The target was a bacterial homolog of stage 0 sporulation protein A, a response regulator best known for initiating spore formation.

Target sequence: MRILIAEDDFLSRKLIQKILLGYGKCDVVVDGVEAVESFILAHQEEEPYKLICLDIMMPRMDGTQALKKIREIEKQKGITEGERAKIIMTTALNDKETVMGSYNIGCDAYASKPLNIEKLHEVIGKLGFVKKE

The binding site lay mainly along one helix, where the hydrophobic Val33, Val36, Ile40 and Leu41 sat among the polar Glu34, Glu37, Ser38, Gln44 and Glu45. Nearby were Arg2 on a strand, Arg60 and Met61 in a loop, and Lys69 on another helix. The binder was an antibody Fv.

Starting sequences: VH: EVTLKESGPALVKPTQTLTLTCTFSGFSLSTDGVMIGWIRQPPGKALEWLANIRDEKYIYYNPSLKNRLTISKDTSKNQVVLTMTNMDPVDTATYYCARNRFSRINVWGQGTMVTVSS VL: DIQMTQSPSSLSASVGDRVTITCLASEDITFILAWYQQKPGKAPKLLIYAADDLKSGVPSRFSGSGSGTDYTLTISSLQPEDFATYYCQQYLSEQLTFGGGTKVEIK

The two are predicted to dock like this:
Amino acid sequence: MRILIAEDDFLSRKLIQKILLGYGKCDVVVDGVEAVESFILAHQEEEPYKLICLDIMMPRMDGTQALKKIREIEKQKGITEGERAKIIMTTALNDKETVMGSYNIGCDAYASKPLNIEKLHEVIGKLGFVKKE
Amino acid sequence: EVTLKESGPALVKPTQTLTLTCTFSGFSLSTDGVMIGWIRQPPGKALEWLANIRDEKYIYYNPSLKNRLTISKDTSKNQVVLTMTNMDPVDTATYYCARNRFSRINVWGQGTMVTVSS
Amino acid sequence: DIQMTQSPSSLSASVGDRVTITCLASEDITFILAWYQQKPGKAPKLLIYAADDLKSGVPSRFSGSGSGTDYTLTISSLQPEDFATYYCQQYLSEQLTFGGGTKVEIK
Repeated sequence: MRILIAEDDFLSRKLIQKILLGYGKCDVVVDGVEAVESFILAHQEEEPYKLICLDIMMPRMDGTQALKKIREIEKQKGITEGERAKIIMTTALNDKETVMGSYNIGCDAYASKPLNIEKLHEVIGKLGFVKKE
Repeated sequence: EVTLKESGPALVKPTQTLTLTCTFSGFSLSTDGVMIGWIRQPPGKALEWLANIRDEKYIYYNPSLKNRLTISKDTSKNQVVLTMTNMDPVDTATYYCARNRFSRINVWGQGTMVTVSS
Repeated sequence: DIQMTQSPSSLSASVGDRVTITCLASEDITFILAWYQQKPGKAPKLLIYAADDLKSGVPSRFSGSGSGTDYTLTISSLQPEDFATYYCQQYLSEQLTFGGGTKVEIK
């Protein structure tokens, strides 16, 4: 499957990529504008992302703004809720308002920073994805 | 530094096939979200997008010109080639090669003028 | 397919003027819009992407705004080097489409 990772912090980006390579091919971007642009291009390529890992704190467009735009574009393209990308928000901001706001906009899961390997695998597994051989 | 340079014939007769080459340097097409595109501009008229390529698998054509266009890359030469069949005087334009980040154009070549006449 | 209607097609202005150029999309393009500047005999260059994000090195007198179908390029204080033709472009759909252009001329 095809995966998008949007993360501007180098160390977090490398860790997330290392973990997610076990599930599929990863594309990596460093801000929210590029996340939305990459999402559009992947649909045009007829290989849309099944999983998006989206950092909240990013330059240009934060992750919640990017999440909102991705969900709007899916609606415009007629993509059903069962076909839409699964979106994990990653955040150091784990207060109740931030987490609830992300779910209200339409994320499928969150993972608090600092990330660990076991927590991220647990989150991905709850979304129905399995590690490939 | 990023460079793109268009090359090809300055004059083409009606019904002939145009072949344009974009020679690029300073970046790799293997970079995520990077593509080469072609855009044309008839004298005094608006810009018209023709095609984008990321690799042989990911090729995009303007639907109104799709039956006339072929785009390919030659990775051994850092080149992208556009072929346009059945040229007509209305196809007289400046043809630009461009580097795209995702689908937006961020670097343009200088352009090459192609005249289609008898 | 998404049509881009750009207005005005031309305008005359003086150095120091505030200039506003409008681009209307035939359907919602959600901010997936770029602006280009083209001087006579030159290739276009990118000014703004994602409706309001300036490309690095573009002067701050240029700004973009808008959402949905309605987008605007503004030059807050026109400079001699800003006399050019400006194009909008949507890049949401598979067919990339440009506006017809706005020629900004010296008065």

All structures and outcomes here were computed rather than measured, so every effect on binding should be read as a prediction. Antibody residues carry the prefix H: for the heavy chain or L: for the light chain and are numbered sequentially along each chain; residues without a prefix belong to the target. Each variant was compared with the parent sequence, meaning the best design up to that point.

## Variant 1: L:Leu92

In CDR-L3, changing L:leucine 92 to phenylalanine gave a variant that outperformed the starting sequence in silico. The starting antibody could not be placed on the target with confidence, whereas L:Phe92 rested against Ile40 and made a backbone hydrogen bond to Gln44. The broad aromatic ring may have supplied a hydrophobic anchor on the helix. The substitution was carried forward.

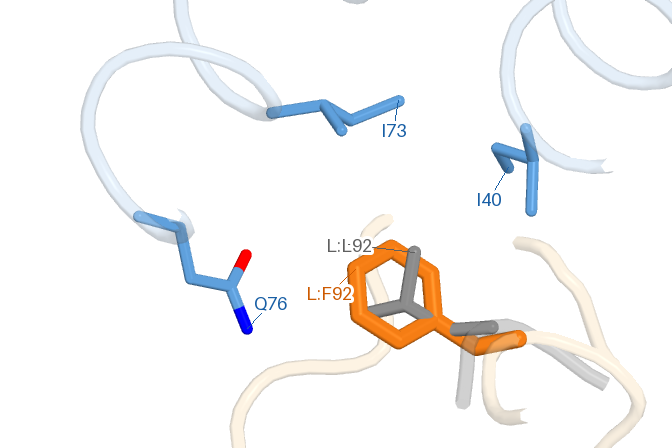
L:leucine 92 to phenylalanine, with the old side chain in gray, the new one in orange, and target residues Ile40, Ile73 and Gln76 in blue. Each close-up shows one of several predicted models, with close polar atoms joined by dashes; only those that persist from model to model count as bonds in the text.

## Variant 2: H:Phe102

The substitution of H:phenylalanine 102 to proline, in CDR-H3, underperformed by a wide margin in silico. The phenylalanine had lain across Glu34, Glu37 and Ser38, and with proline no reliable binding arrangement emerged. Proline both removes a large contact surface and restricts the backbone, and either effect may have been too costly in this particular sequence. The parent was retained.

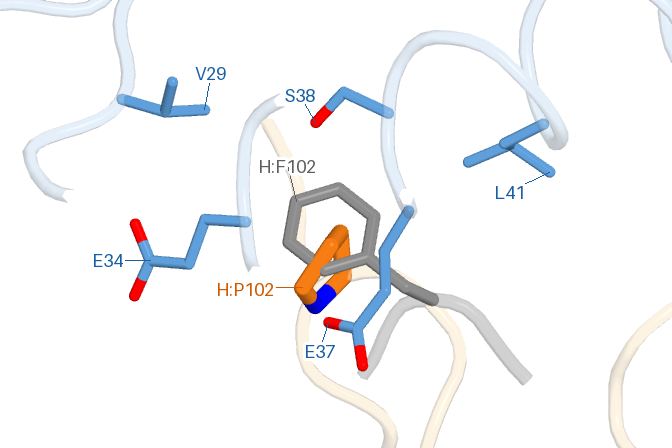
H:phenylalanine 102 to proline, beside Val29, Glu34, Glu37, Ser38 and Leu41 of the target.

## Variant 3: H:Arg101

Also in CDR-H3, H:arginine 101 to tyrosine underperformed the parent sequence in silico. Arginine had formed a salt bridge with Glu34, which the neutral tyrosine only grazed. New hydrogen bonds from L:Asp28 to Gln76 and from the L:Ser93 backbone to Gln44 apparently did not make up for the lost charge pairing, and arginine stayed.

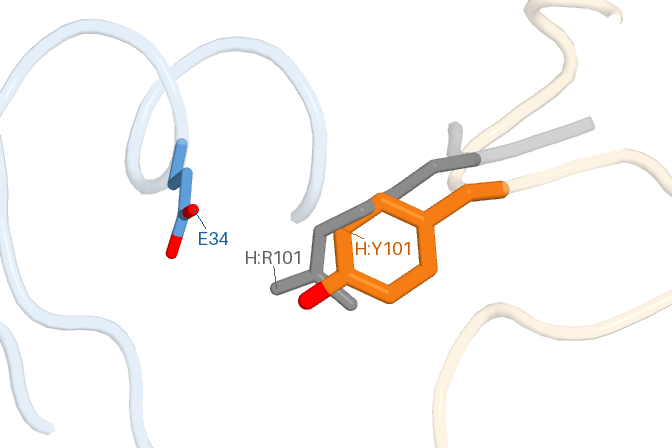
H:arginine 101 to tyrosine, shown with target Glu34.

## Variant 4: L:Asp53

A variant carrying L:aspartate 53 to tyrosine, in CDR-L2, outperformed its parent in silico. The short aspartate had scarcely reached Val33 and Arg60. Tyrosine packed against both and formed a hydrogen bond with the Arg60 backbone. An aromatic ring can cover both a valine and the aliphatic stem of an arginine, which probably suited this patch better than a small charged group. Tyrosine joined the parent sequence.

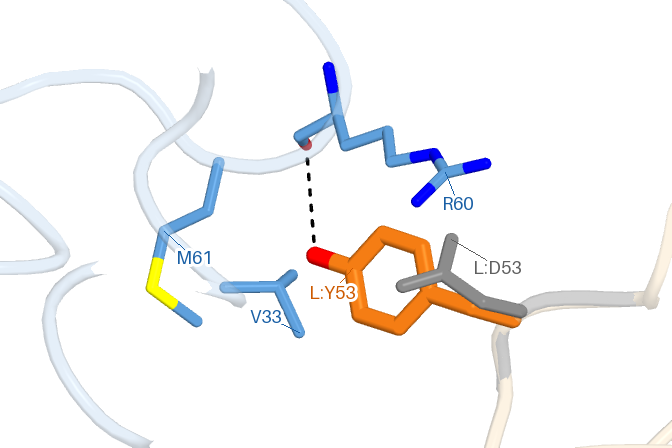
L:aspartate 53 to tyrosine, near target Val33, Arg60 and Met61.

## Variant 5: L:Thr30

Changing L:threonine 30 to tyrosine in CDR-L1 left performance in silico about the same. Threonine had contacted Ile73, and tyrosine extended that contact to Gln76. Elsewhere, H:Tyr58 met Glu47, H:Phe102 met Leu41, and H:Ser103 gained a hydrogen bond to Gln44. However, Gln76 lost its backbone hydrogen bond with L:Asp28 and its packing with L:Phe92. The gains and losses may have offset one another, and the substitution was not kept.

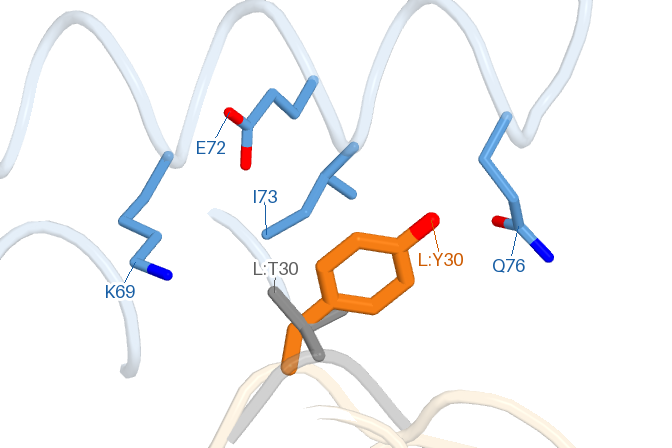
L:threonine 30 to tyrosine, with target Lys69, Glu72, Ile73 and Gln76.

## Variant 6: L:Glu94

With L:glutamate 94 changed to leucine in CDR-L3, the antibody outperformed the parent sequence in silico. Both side chains packed against Gln44, but with leucine present, Gln44 also formed hydrogen bonds with H:Ser103 and the L:Tyr91 backbone, while H:Phe102 reached Leu41. Leucine plausibly preserved the packing while removing a negative charge close to an acidic surface. It was carried forward.

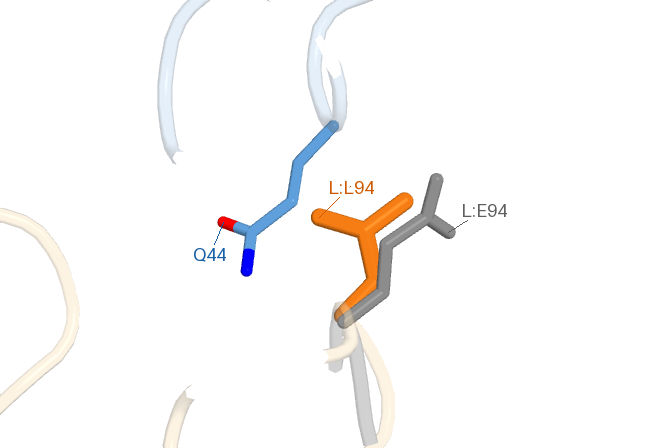
L:glutamate 94 to leucine, next to target Gln44.

## Variant 7: H:Tyr60

In CDR-H2, H:tyrosine 60 to lysine roughly matched the parent in silico. Tyrosine had made only a glancing contact with Glu45, and lysine was just as loosely engaged with Gln44 and Glu46. The hydrogen bond from H:Tyr58 to Glu47 also disappeared. Despite its acidic neighbors, the lysine formed no salt bridge, which may explain why the added charge brought no advantage. Tyrosine remained.

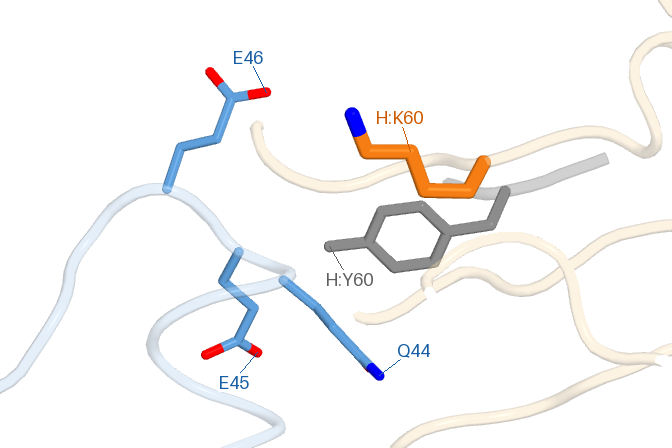
H:tyrosine 60 to lysine, alongside target Gln44, Glu45 and Glu46.

## Variant 8: H:Tyr60

The more conservative substitution of H:tyrosine 60 to phenylalanine made no clear difference in silico. Without the hydroxyl, the ring settled against Glu45, and the L:Ser93 backbone gained a hydrogen bond to Gln44. Taken with the lysine variant, this suggested that the position tolerated quite different side chains. The parent sequence was unchanged.

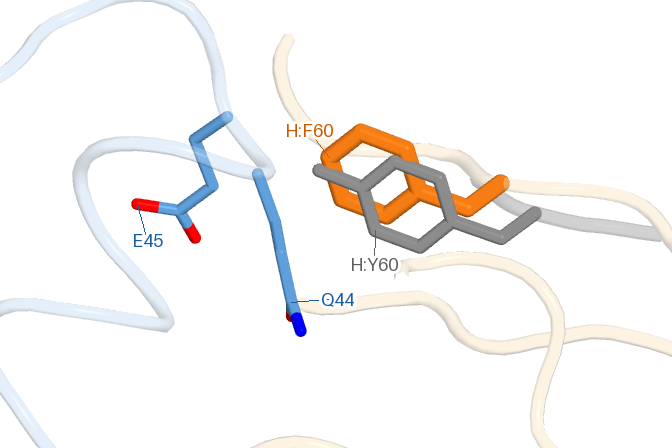
H:tyrosine 60 to phenylalanine, with target Gln44 and Glu45.

## Variant 9: L:Tyr53

Back in CDR-L2, L:tyrosine 53 to phenylalanine performed on a par with the parent in silico. Phenylalanine kept the packing against Val33 and Arg60 but could not form the hydrogen bond to the Arg60 backbone. Because the two side chains differ only by a hydroxyl, the comparison implied that the earlier gain over aspartate owed more to the ring than to that bond. Tyrosine was left in place.

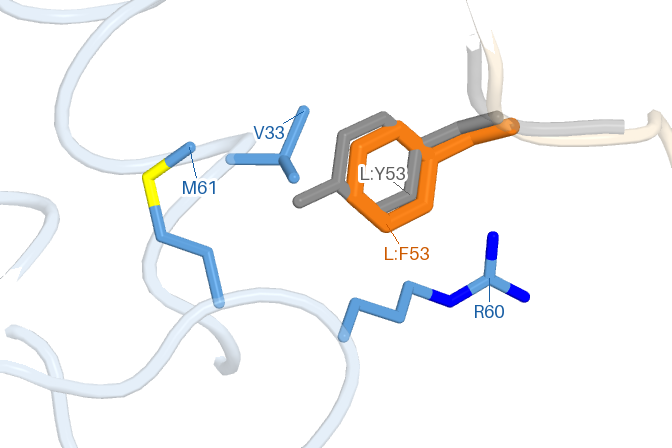
L:tyrosine 53 to phenylalanine, beside target Val33, Arg60 and Met61.

## Variant 10: H:Phe102

In CDR-H3, H:phenylalanine 102 to methionine came out about level with the parent in silico. By this stage phenylalanine touched Val29 and Leu41 as well as Glu34, Glu37 and Ser38, and methionine retained only the latter group. Packing between H:Met35 and Leu41 was lost, as were hydrogen bonds from H:Ser103 to Gln44 and from L:Thr30 to Gln76. An aromatic ring therefore seemed dispensable in this background, although methionine was not adopted.

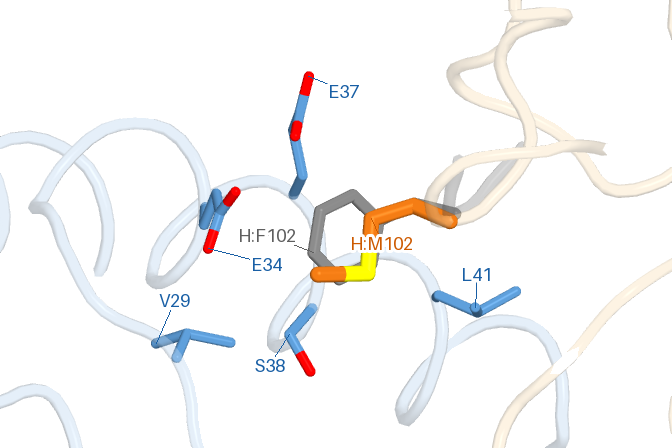
H:phenylalanine 102 to methionine, among target Val29, Glu34, Glu37, Ser38 and Leu41.

## Variant 11: H:Phe102

At the same position, H:phenylalanine 102 to leucine outperformed the parent sequence in silico. Like methionine, leucine gave up Val29 and Leu41 while staying against Glu34, Glu37 and Ser38. This time H:Arg104 gained a salt bridge with Glu34, and Glu45 acquired a hydrogen bond from H:Tyr60 and packing from L:Leu94. Meanwhile H:Met35 left Leu41, and hydrogen bonds from H:Ser103 to Gln44 and from the L:Asp28 backbone to Gln76 disappeared.

The direct contacts did not distinguish leucine from methionine. Its compact, branched shape may instead have let other residues approach the glutamates more favorably. Leucine was carried forward.

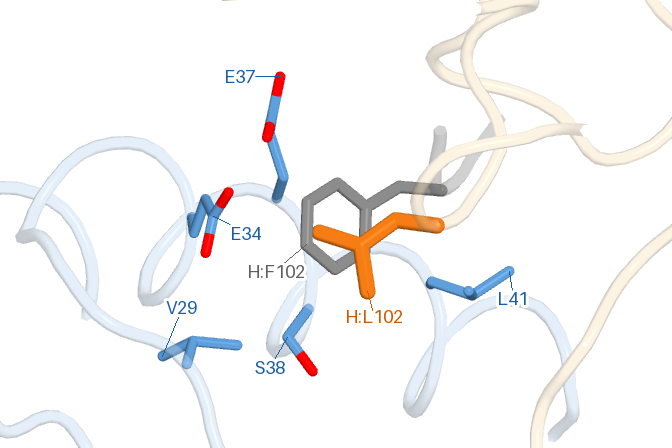
H:phenylalanine 102 to leucine, with target Val29, Glu34, Glu37, Ser38 and Leu41.

## Variant 12: L:Ile32

The CDR-L1 substitution of L:isoleucine 32 to tyrosine underperformed severely in silico. Isoleucine had rested against Ile40. Tyrosine touched Val36, Glu37 and Ile40 and formed a hydrogen bond with the Glu37 backbone, while L:Phe92 gained a backbone hydrogen bond to Gln44. Farther along the site, however, H:Tyr58 lost its packing with Glu47 and L:Leu94 with Glu45. The bulkier residue may have shifted the antibody on the helix, though the contacts alone did not explain so large a decline. Isoleucine was kept.

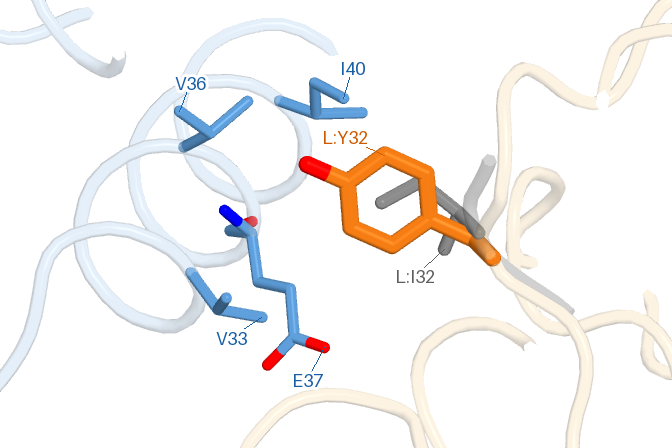
L:isoleucine 32 to tyrosine, facing target Val33, Val36, Glu37 and Ile40.

## Variant 13: H:Lys57 and L:Tyr91

This variant combined H:lysine 57 to proline in CDR-H2 with L:tyrosine 91 to histidine in CDR-L3, and it underperformed in silico. Lysine had formed a salt bridge with Glu47, whereas proline made no consistent contact with the target. Tyrosine had both packed against and hydrogen-bonded to Glu37, which the shorter histidine hardly reached. Either loss could have mattered, but their effects could not be separated. Neither substitution was retained.

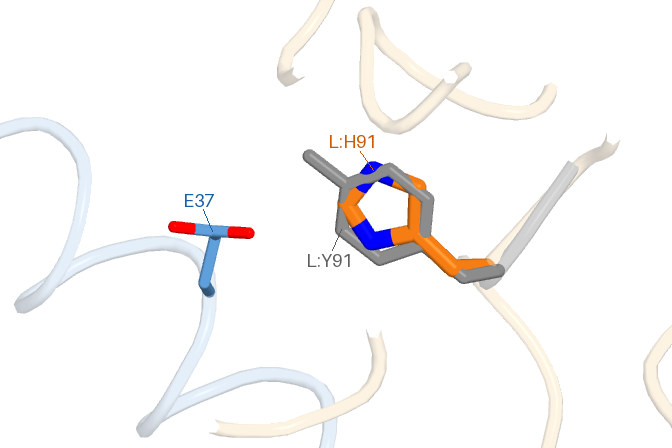
L:tyrosine 91 to histidine, shown with target Glu37.

## Variant 14: H:Tyr58 and H:Leu102

Together, H:tyrosine 58 to serine in CDR-H2 and H:leucine 102 to proline in CDR-H3 outperformed the parent sequence in silico. Tyrosine had packed against Glu45 and Glu47 and hydrogen-bonded to the latter, while serine merely brushed Glu45. Proline preserved leucine's contacts with Glu34, Glu37 and Ser38. H:Met35 and H:Ser103 closed onto Leu41, but salt bridges were lost between H:Lys57 and Glu47 and from both H:Arg101 and H:Arg104 to Glu34.

Closer packing around Leu41 may have outweighed those losses, although neither substitution could be credited alone. Proline had fared very poorly in variant 2, before the changes at L:53, L:94 and H:58, so its effect appeared to depend on the surrounding sequence. Both substitutions were kept.

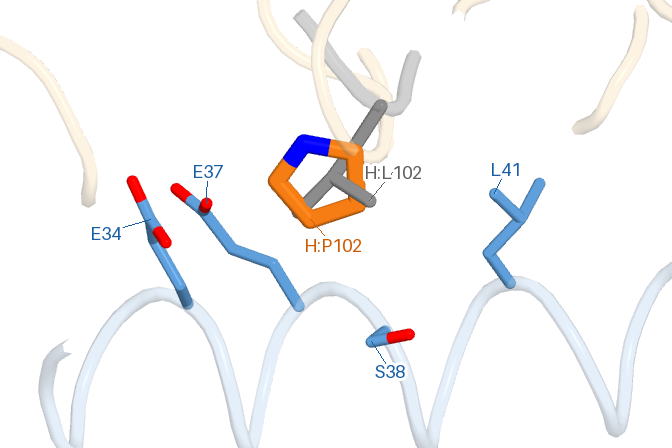
H:leucine 102 to proline, beside target Glu34, Glu37, Ser38 and Leu41.

## What the predictions favored

Variant 14 was the best design overall. It far outperformed the starting sequence in silico, and its interface was modeled with confidence. It differed from the start by H:Ser58, H:Pro102, L:Tyr53, L:Phe92 and L:Leu94.

Final sequences: VH: EVTLKESGPALVKPTQTLTLTCTFSGFSLSTDGVMIGWIRQPPGKALEWLANIRDEKSIYYNPSLKNRLTISKDTSKNQVVLTMTNMDPVDTATYYCARNRPSRINVWGQGTMVTVSS VL: DIQMTQSPSSLSASVGDRVTITCLASEDITFILAWYQQKPGKAPKLLIYAADYLKSGVPSRFSGSGSGTDYTLTISSLQPEDFATYYCQQYFSLQLTFGGGTKVEIK

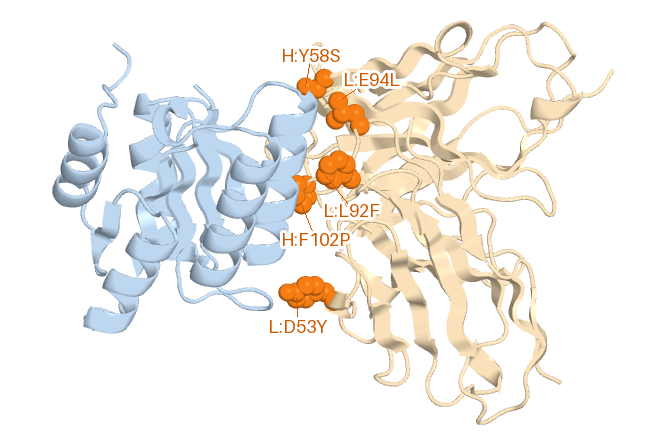
The final complex, with the target in pale blue, the antibody in pale orange, and side chains that differ from the start as orange spheres.

In the light chain, the predictions favored hydrophobic coverage of the helix and adjoining loop: an aromatic ring at L:53 against Val33, Arg60 and Met61, phenylalanine at L:92 against Ile40 and Gln44, and leucine at L:94 against Gln44 and Glu45. Isoleucine was preferred to tyrosine at L:32, beside Ile40. L:Phe31 covered Val36 and Lys69, and L:Tyr49 covered Val33, though neither was varied. In the heavy chain, the preference at H:102 was for a compact nonpolar residue, either leucine or, in the final background with H:Ser58, proline. H:Met35 and H:Ser103 completed the packing at Leu41.

Polar partners met the target's acidic residues in the final model. H:Arg104 and L:Tyr91 engaged Glu37, while H:Tyr60 and H:Arg54 engaged Glu45, although H:Arg54 also lay near the like charge of Arg2. Arginine was favored over tyrosine at H:101 when tested, even though its salt bridge did not persist.

The predictions argued against acidic residues at L:53 and L:94, a bulky tyrosine at L:32, and the pairing of H:Pro57 with L:His91. They also cautioned against moving H:Pro102 into another background untested, or judging a substitution by its added contacts alone.